Editing a nanobody against a Nocardioides ABM domain

The target is an ABM domain-containing protein from Nocardioides: MSRVVVRYRVRPECAEENLRLVRAVFAELAEIRPDGFAYQSAVLDDGVTFVHQVDGDSTVLRELPAFQRFAWTVGERCEDPPVQSAAHVVGAYDGRTS

The starting binder is a nanobody (VHH), numbered sequentially along its chain: EVKLVESGGGLVQPGGSLRLSCAASGSGSRMYPMGWYRQTPGKQRDLVADIRIFDYTEYGDSVKGRFTISRDNTKNTVYLQMNSLKPEDTAVYYCYGRRKSKLEYWGQGTQVTVSS

The predicted pose of the binder on its target:
Amino acid sequence: MSRVVVRYRVRPECAEENLRLVRAVFAELAEIRPDGFAYQSAVLDDGVTFVHQVDGDSTVLRELPAFQRFAWTVGERCEDPPVQSAAHVVGAYDGRTS
Amino acid sequence: EVKLVESGGGLVQPGGSLRLSCAASGSGSRMYPMGWYRQTPGKQRDLVADIRIFDYTEYGDSVKGRFTISRDNTKNTVYLQMNSLKPEDTAVYYCYGRRKSKLEYWGQGTQVTVSS
């Protein structure tokens, strides 16, 4: 099983803008509720390092206007280029009750 | 020192195909976007294709549907598959990458000639 992981650090003065752009993506996803993939984004405790994980068919995600706005400019907010990796899932466990 | 090295250029007949490769090497060689521009004598370099984070791609209008860009992140290498080549595709093809908003890298260029 595989997924795509993207990790990057934005400059501190860009952190609020990056967060707003990412939150706009999840607002659109909540409205449209597309199928075929899972997606999450987290910012680390430093407030500037973001990790995105996408599992499944990301074609719909890449077509969302909010995702395009976020993704097209994210490199400009980073001091070093984002790192994109294919990741192979070696296990998963979710013990939380739905 | 970051270096971009192109390969795969050459002479091909119209309707033929070529595959260009560009390997990025050196400390800090990861770049987004990476891609290709081309230049004919007396003109500015024109975008052929690039690939960005989350696998977004952009193509110049004249090559869309005929050329495909791809990237192998484990090798820091981008590829340009050029199909259905036309004489107007004749140019020097330059690999391009940006490490930061102001730090751009260019390869030396590889000649592609489409002629009978």

None of these binders has been made or tested, and all structures and binding effects are computed predictions.

Candidate 1 makes the edit p.Glu58Tyr in CDR2 of the starting binder, the first parent. Glu58 has no steady contact with the target. In this variant, predicted recognition of the target is poorer. The model cannot place the binder with confidence, so no contacts explain the loss, and the parent stays.

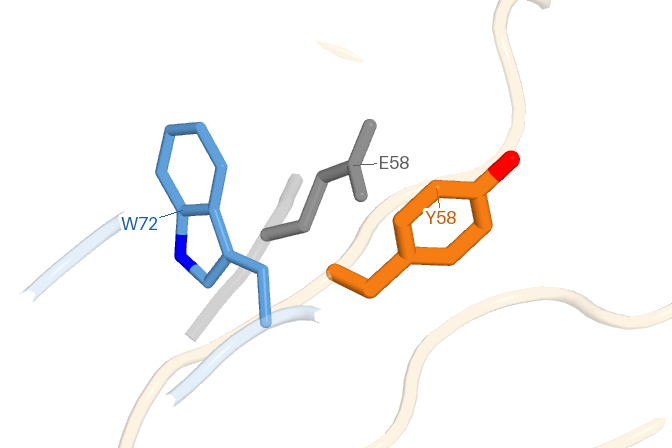
The p.Glu58Tyr edit near target Trp72, with the old side chain in gray, the new one in orange and target residues in blue. Here and below, any dashes link polar atoms that lie close in one sampled model; the discussion ignores those that don't recur across predictions.

Candidate 2 combines p.Arg30Leu in CDR1 with p.Ile53Leu in CDR2. Arg30 hydrogen-bonds to the backbone of target Pro81 and Pro82 and rests against Val83, while Ile53 lies against target Val6, Pro82 and Gln84. Given these edits, predicted binding drops. No reliable pose emerges. Leucine cannot make arginine's side-chain hydrogen bonds, which may matter, but either edit could be responsible, and neither is kept.

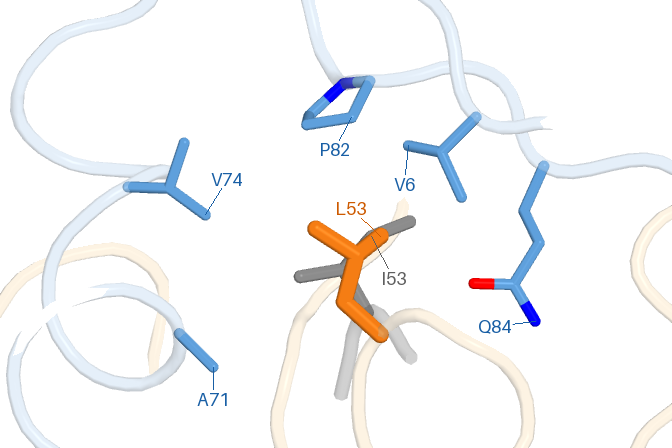
The p.Ile53Leu edit with target Val6, Ala71, Val74, Pro82 and Gln84.

Candidate 3 pairs p.Tyr56Arg in CDR2 with p.Lys100Arg in CDR3. Tyr56 hydrogen-bonds to the backbone of target Arg62 and touches that residue, Phe67, Gln68, Ala71 and Trp72. Lys100 forms a salt bridge with target Glu79. Carrying both edits, the binder is predicted to be impaired relative to the parent. Its placement is uncertain. Position 100 keeps its charge, so the likelier cause is trading a ring for a positive side chain near target Arg62, though the pair cannot establish that. Both edits are dropped.

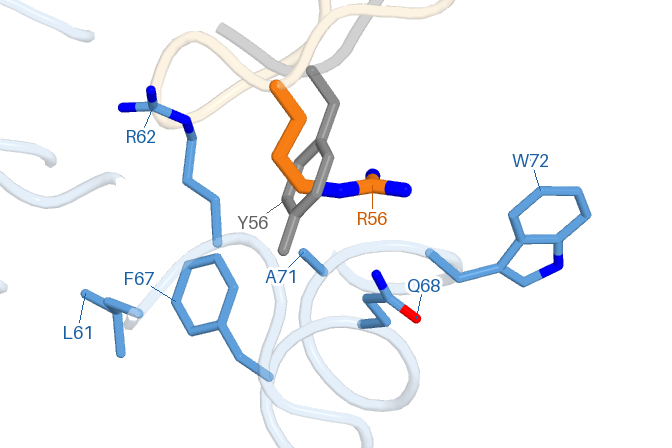
The p.Tyr56Arg edit with target Leu61, Arg62, Phe67, Gln68, Ala71 and Trp72.

Candidate 4 joins p.Tyr32His in CDR1 to p.Tyr56Arg. Tyr32 only grazes target Pro81, Pro82 and Gln84, and Tyr56 has the helical contacts just described. When these edits are introduced, the modelled complex is far weaker. Again there is no dependable pose. The arginine shared with candidate 3 draws suspicion, but the histidine may add to the loss. The parent is unchanged.

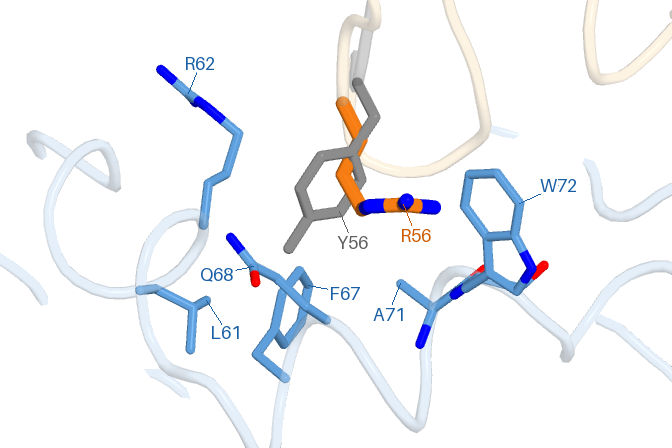
The p.Tyr56Arg edit beside target Leu61, Arg62, Phe67, Gln68, Ala71 and Trp72.

Candidate 5 carries p.Phe54Leu in CDR2. The ring of Phe54 sits against target Val6, His52, Phe67 and Phe70, and its backbone hydrogen-bonds to Gln84. In this variant, predicted recognition of the target is better. Leu54 keeps the hydrogen bond and nestles among target Val4, Val6, Tyr39, Val54 and Phe67. A smaller, branched side chain probably fits this hydrophobic pocket between strands and helix better than a rigid ring.

The neighbors shift too. Binder Tyr32 settles onto target Pro81 and Pro82, and Arg52 gains a hydrogen bond to the backbone of target Trp72. Ile53 leaves target Pro82 and Gln84, and Tyr56 loses its hydrogen bond to target Arg62. This candidate becomes the parent.

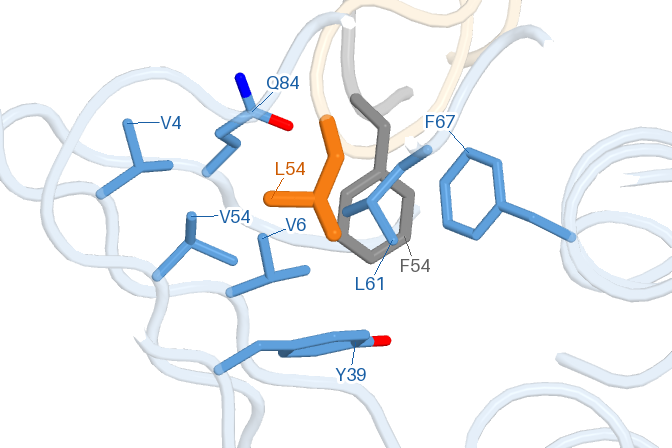
The p.Phe54Leu edit with target Val4, Val6, Tyr39, Val54, Leu61, Phe67 and Gln84.

Candidate 6 tests p.Tyr56Gly. In the current parent, Tyr56 lies along target Arg62, Gln68 and Ala71. Given this edit, computed binding drops. The model finds no trustworthy arrangement. Glycine removes the side chain and frees the backbone, so lost packing and a looser CDR2 are both plausible causes. Tyrosine stays.

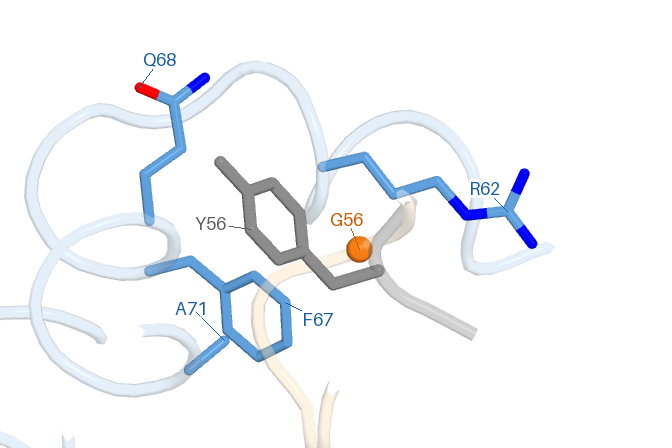
The p.Tyr56Gly variant laid onto the parent's pose, with target Arg62, Phe67, Gln68 and Ala71.

Candidate 7 introduces p.Ser101Arg in CDR3, where Ser101 makes no lasting contact with the target. Carrying this edit, the binder is predicted to bind better than the parent. Arg101 forms a salt bridge with target Glu79, and the two residues also hydrogen-bond backbone to backbone. It leans against target Arg11 as well, bringing like charges close. The new bonds to this acidic loop apparently outweigh any repulsion, and the candidate becomes the parent.

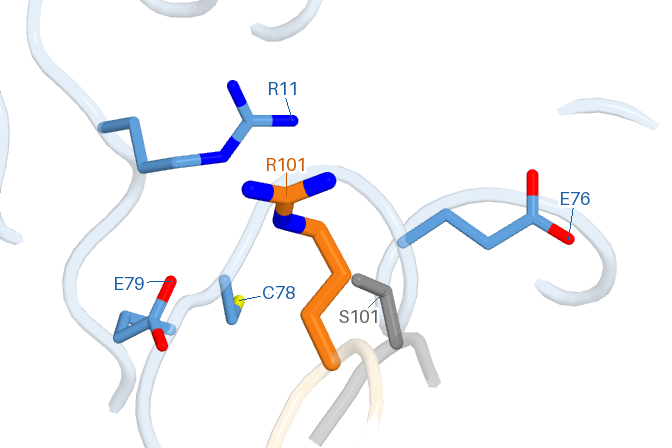
The p.Ser101Arg edit with target Arg11, Glu76, Cys78 and Glu79.

Candidate 8 makes the edit p.Tyr56Asn. Here Tyr56 covers target Gln68, Ala71 and Trp72. When asparagine is introduced, the predicted complex is weaker. Asn56 reaches only Ala71. Nearby, Ile53 gains target Pro82 but loses Tyr8, and Leu54 loses target Tyr39. Together with the glycine and arginine variants, this suggests that the helix face prefers a broad ring to a small or charged residue. The edit is discarded.

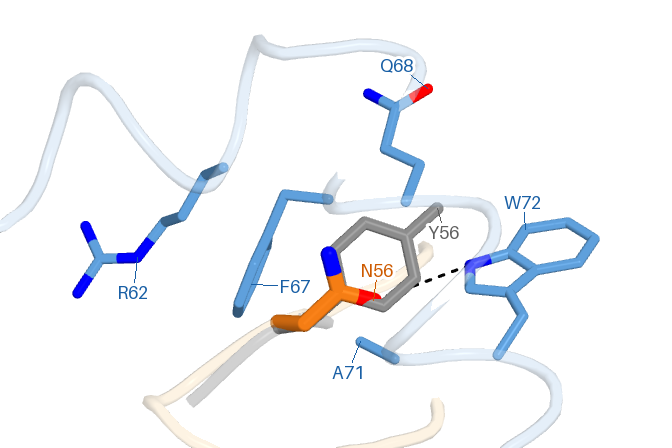
The p.Tyr56Asn edit with target Arg62, Phe67, Gln68, Ala71 and Trp72.

Candidate 9 returns to p.Glu58Tyr, in a parent whose Glu58 now touches target Trp72. In this variant, predicted recognition of the target is intact, at about the parent's level. Tyr58 also rests on Trp72, while Leu54 slips away from target Val4. The ring seems to replace an existing contact with little net gain, and the parent stays. The contrast with candidate 1 shows that an edit's effect can depend on the rest of the binder.

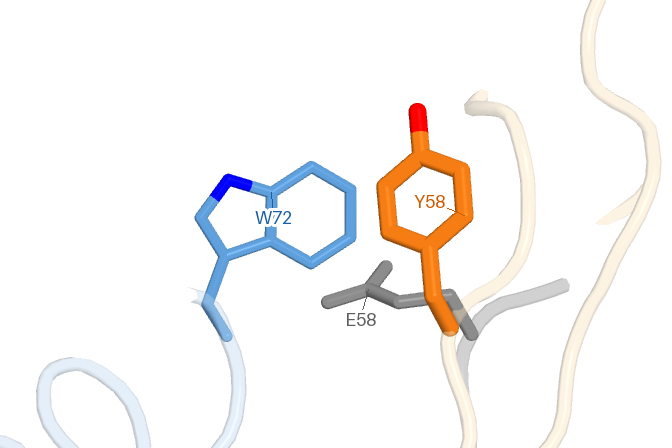
The p.Glu58Tyr edit beside target Trp72.

Candidate 10 carries p.Arg101Tyr. Arg101 has its salt bridge and backbone hydrogen bond to target Glu79 and lies against Arg11. Given this edit, modelled binding drops. Tyr101 touches target Arg11 and Glu76 but makes neither bond to Glu79. Binder Lys100 also loses a salt bridge to target Asp80, and Tyr32 leaves target Pro81, although Tyr56 gains target Phe67. Relieving the like-charge pairing apparently does not repay the lost hold on the acidic loop, so arginine stays.

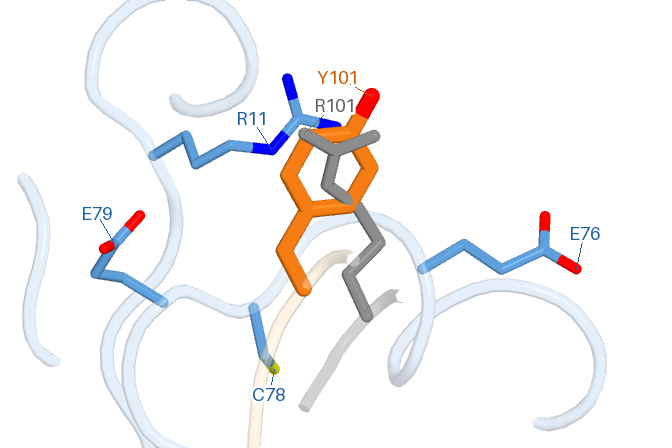
The p.Arg101Tyr edit with target Arg11, Glu76, Cys78 and Glu79.

Candidate 11 combines p.Ile53Leu with p.Arg99Glu in CDR3. Ile53 now fits among target Val6, Tyr8, Phe70, Ala71 and Val74, while Arg99 merely brushes target Glu79 and Pro81. Carrying these edits, the binder is impaired in predicted binding relative to the parent. Leu53 keeps Val6 and Phe70 and adds Pro82, but gives up Tyr8, Ala71 and Val74. Glu99 only skims Pro81. Moving the side-chain branch may spoil the fit at position 53, and a negative charge near the acidic loop may also hurt. The effects cannot be separated, and both edits are dropped.

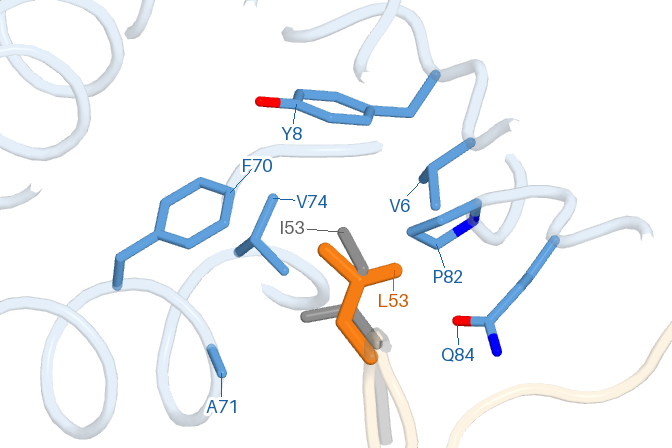
The p.Ile53Leu edit with target Val6, Tyr8, Phe70, Ala71, Val74, Pro82 and Gln84.

Candidate 12 edits CDR1 with p.Arg30Asn and p.Tyr32Met. Arg30 rests on target Val83. Tyr32 hydrogen-bonds to the backbone of target Ala71 and touches Gly75, Pro81 and Pro82. When the pair is introduced, the computed complex is tighter. Asn30 hydrogen-bonds to the backbone of Pro81 and Pro82, and Met32 lies against Pro82. Elsewhere, Ile53 gains target Pro82, Tyr56 gains Phe67 and Arg101 gains Glu76, while Leu54 loses Val4. A short amide and a flexible nonpolar chain may let the binder sit more snugly against the prolines, though neither edit can be credited alone. Both pass into the new parent.

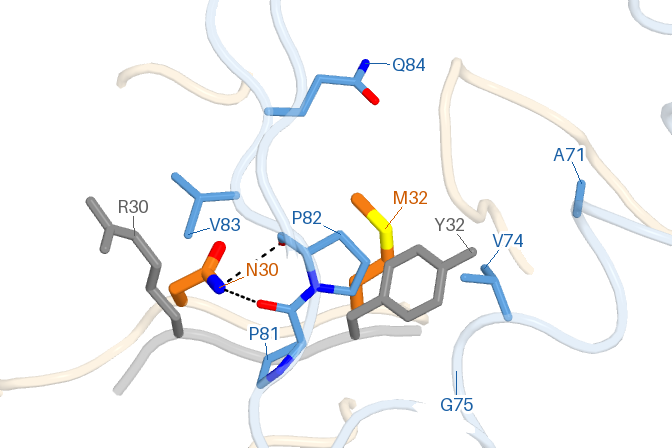
The p.Arg30Asn and p.Tyr32Met edits with target Ala71, Val74, Gly75, Pro81, Pro82, Val83 and Gln84.

Candidate 13 pairs p.Ile53Leu with p.Lys100Tyr. Ile53 contacts target Val6, Tyr8, Phe70, Ala71, Val74 and Pro82, and Lys100 forms a salt bridge with target Asp80. In this variant, predicted recognition of the target is far poorer. Leu53 loses only Ala71, while Tyr100 touches Asp80 without a charge to pair with it. Binder Arg101 also loses its whole hold on target Glu79, although Asp55 gains a salt bridge with target Arg62. The release of the acidic loop is a likely cause, but the leucine may contribute. Neither edit is kept.

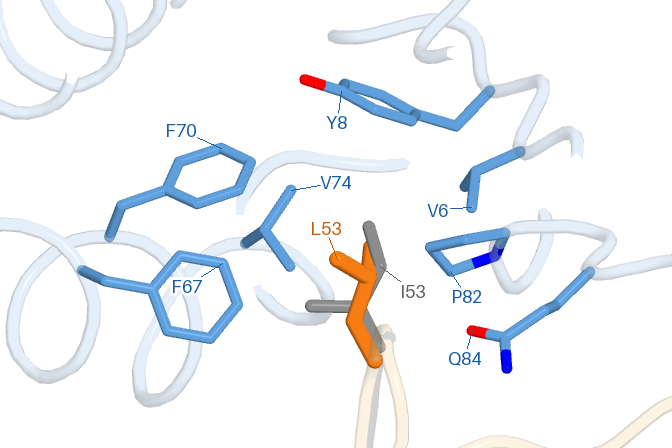
The p.Ile53Leu edit with target Val6, Tyr8, Phe67, Phe70, Val74, Pro82 and Gln84.

Candidate 14 makes the single edit p.Lys100Ala, at the lysine that pairs with target Asp80. Given this edit, predicted binding drops. Ala100 makes only glancing contact with target Glu79 and Pro81. With nothing else edited, this is the clearest evidence that the lysine contributes, probably through its salt bridge. The parent stays.

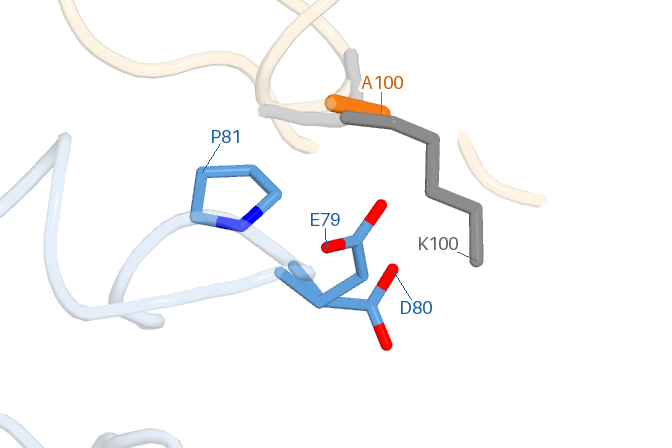
The p.Lys100Ala edit with target Glu79, Asp80 and Pro81.

Candidate 15 combines p.Glu58Tyr with p.Glu104Thr in CDR3. Glu58 touches target Trp72, and Glu104 has no steady partner on the target. Carrying both edits, the binder is improved in predicted binding over the parent. Tyr58 lies on Trp72, joined by binder framework residue Leu47, while Thr104 stays out of contact. Fuller packing around the tryptophan could help, as could less negative charge near an acidic surface. Because p.Glu58Tyr alone brought no gain in earlier parents and p.Glu104Thr is untested alone, the credit belongs to the pair. This candidate becomes the parent.

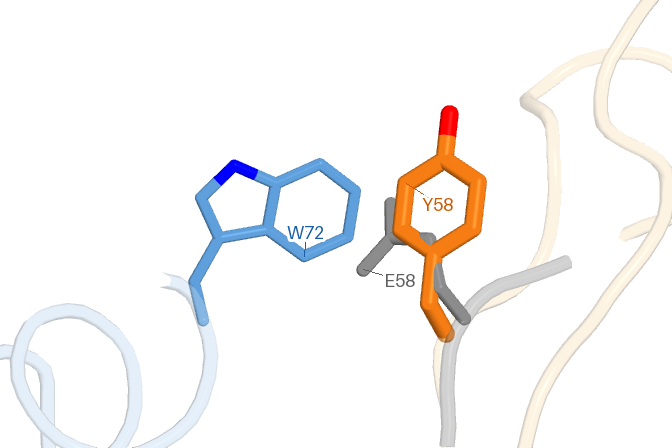
The p.Glu58Tyr edit next to target Trp72.

Candidate 16 carries p.Arg99Met and p.Arg101His. Arg99 just grazes target Asp80 and Pro81. Arg101 lies along target Arg11, Glu76, Cys78 and Glu79, with its salt bridge and backbone hydrogen bond to Glu79. When these edits are introduced, the modelled complex is weaker. Met99 hardly reaches Pro81. His101 keeps its packing and backbone bond with Glu79 but loses the salt bridge and the other contacts. A shorter, mostly neutral side chain probably serves less well here, consistent with candidate 10, though removing the charge at position 99 may also count. Both edits are dropped.

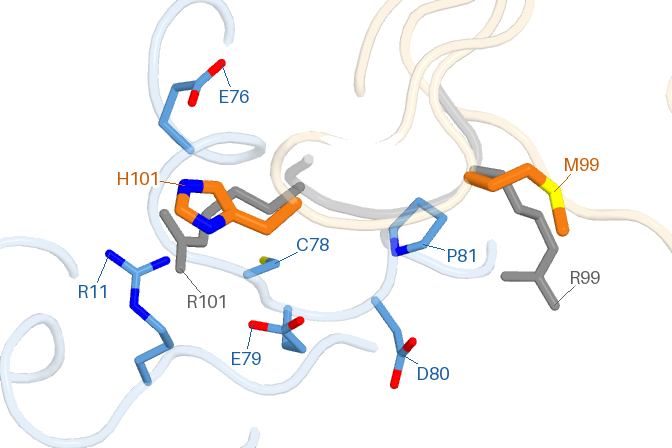
The p.Arg99Met and p.Arg101His edits with target Arg11, Glu76, Cys78, Glu79, Asp80 and Pro81.

The best design overall is candidate 15, which carries p.Arg30Asn, p.Tyr32Met, p.Phe54Leu, p.Glu58Tyr, p.Ser101Arg and p.Glu104Thr. It is predicted to bind far better than the starting binder, and its interface is modelled with confidence.

Its sequence is: EVKLVESGGGLVQPGGSLRLSCAASGSGSNMMPMGWYRQTPGKQRDLVADIRILDYTYYGDSVKGRFTISRDNTKNTVYLQMNSLKPEDTAVYYCYGRRKRKLTYWGQGTQVTVSS

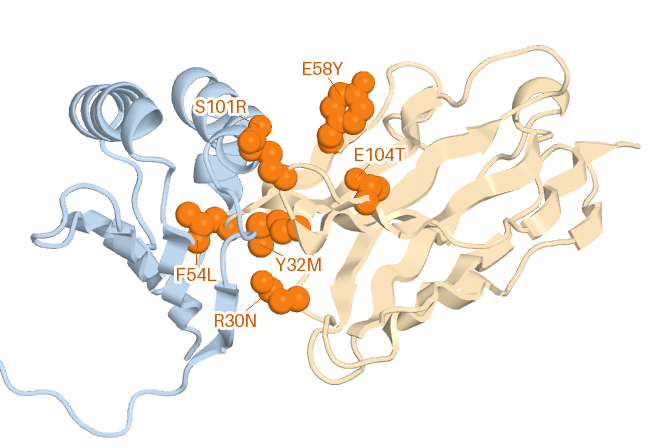
The whole final complex, with the target in pale blue, the binder in pale orange and the side chains that differ from the start as orange spheres.

Against this target, the predictions favor a hydrophobic CDR2 seated between the strands and the helices. Leucine suits binder position 54 better than phenylalanine, fitting among target Val6, Tyr39, Val54 and Phe67 while its backbone bonds to Gln84. Isoleucine at 53 fills the neighboring space by target Tyr8, Phe70 and Val74. Tyrosine at 56 covers target Gln68 and Ala71, and binder Leu47, Arg52 and Tyr58 surround target Trp72.

At the acidic loop, the predictions favor long, positive side chains in CDR3, with binder Lys100 facing target Asp80 and Arg101 facing Glu79, even with target Arg11 close by. At target Pro81 and Pro82, they favor binder Asn30 and Met32 together, as a hydrogen-bond donor and a flexible nonpolar partner. Tyr58 and Thr104 are likewise supported only as a pair.

The predictions argue against small or charged residues at binder position 56 and against removing the positive charge at 100 or 101. Leucine at 53 and replacements of Arg99 appear only in losing combinations, so they call for caution although their individual effects remain unknown.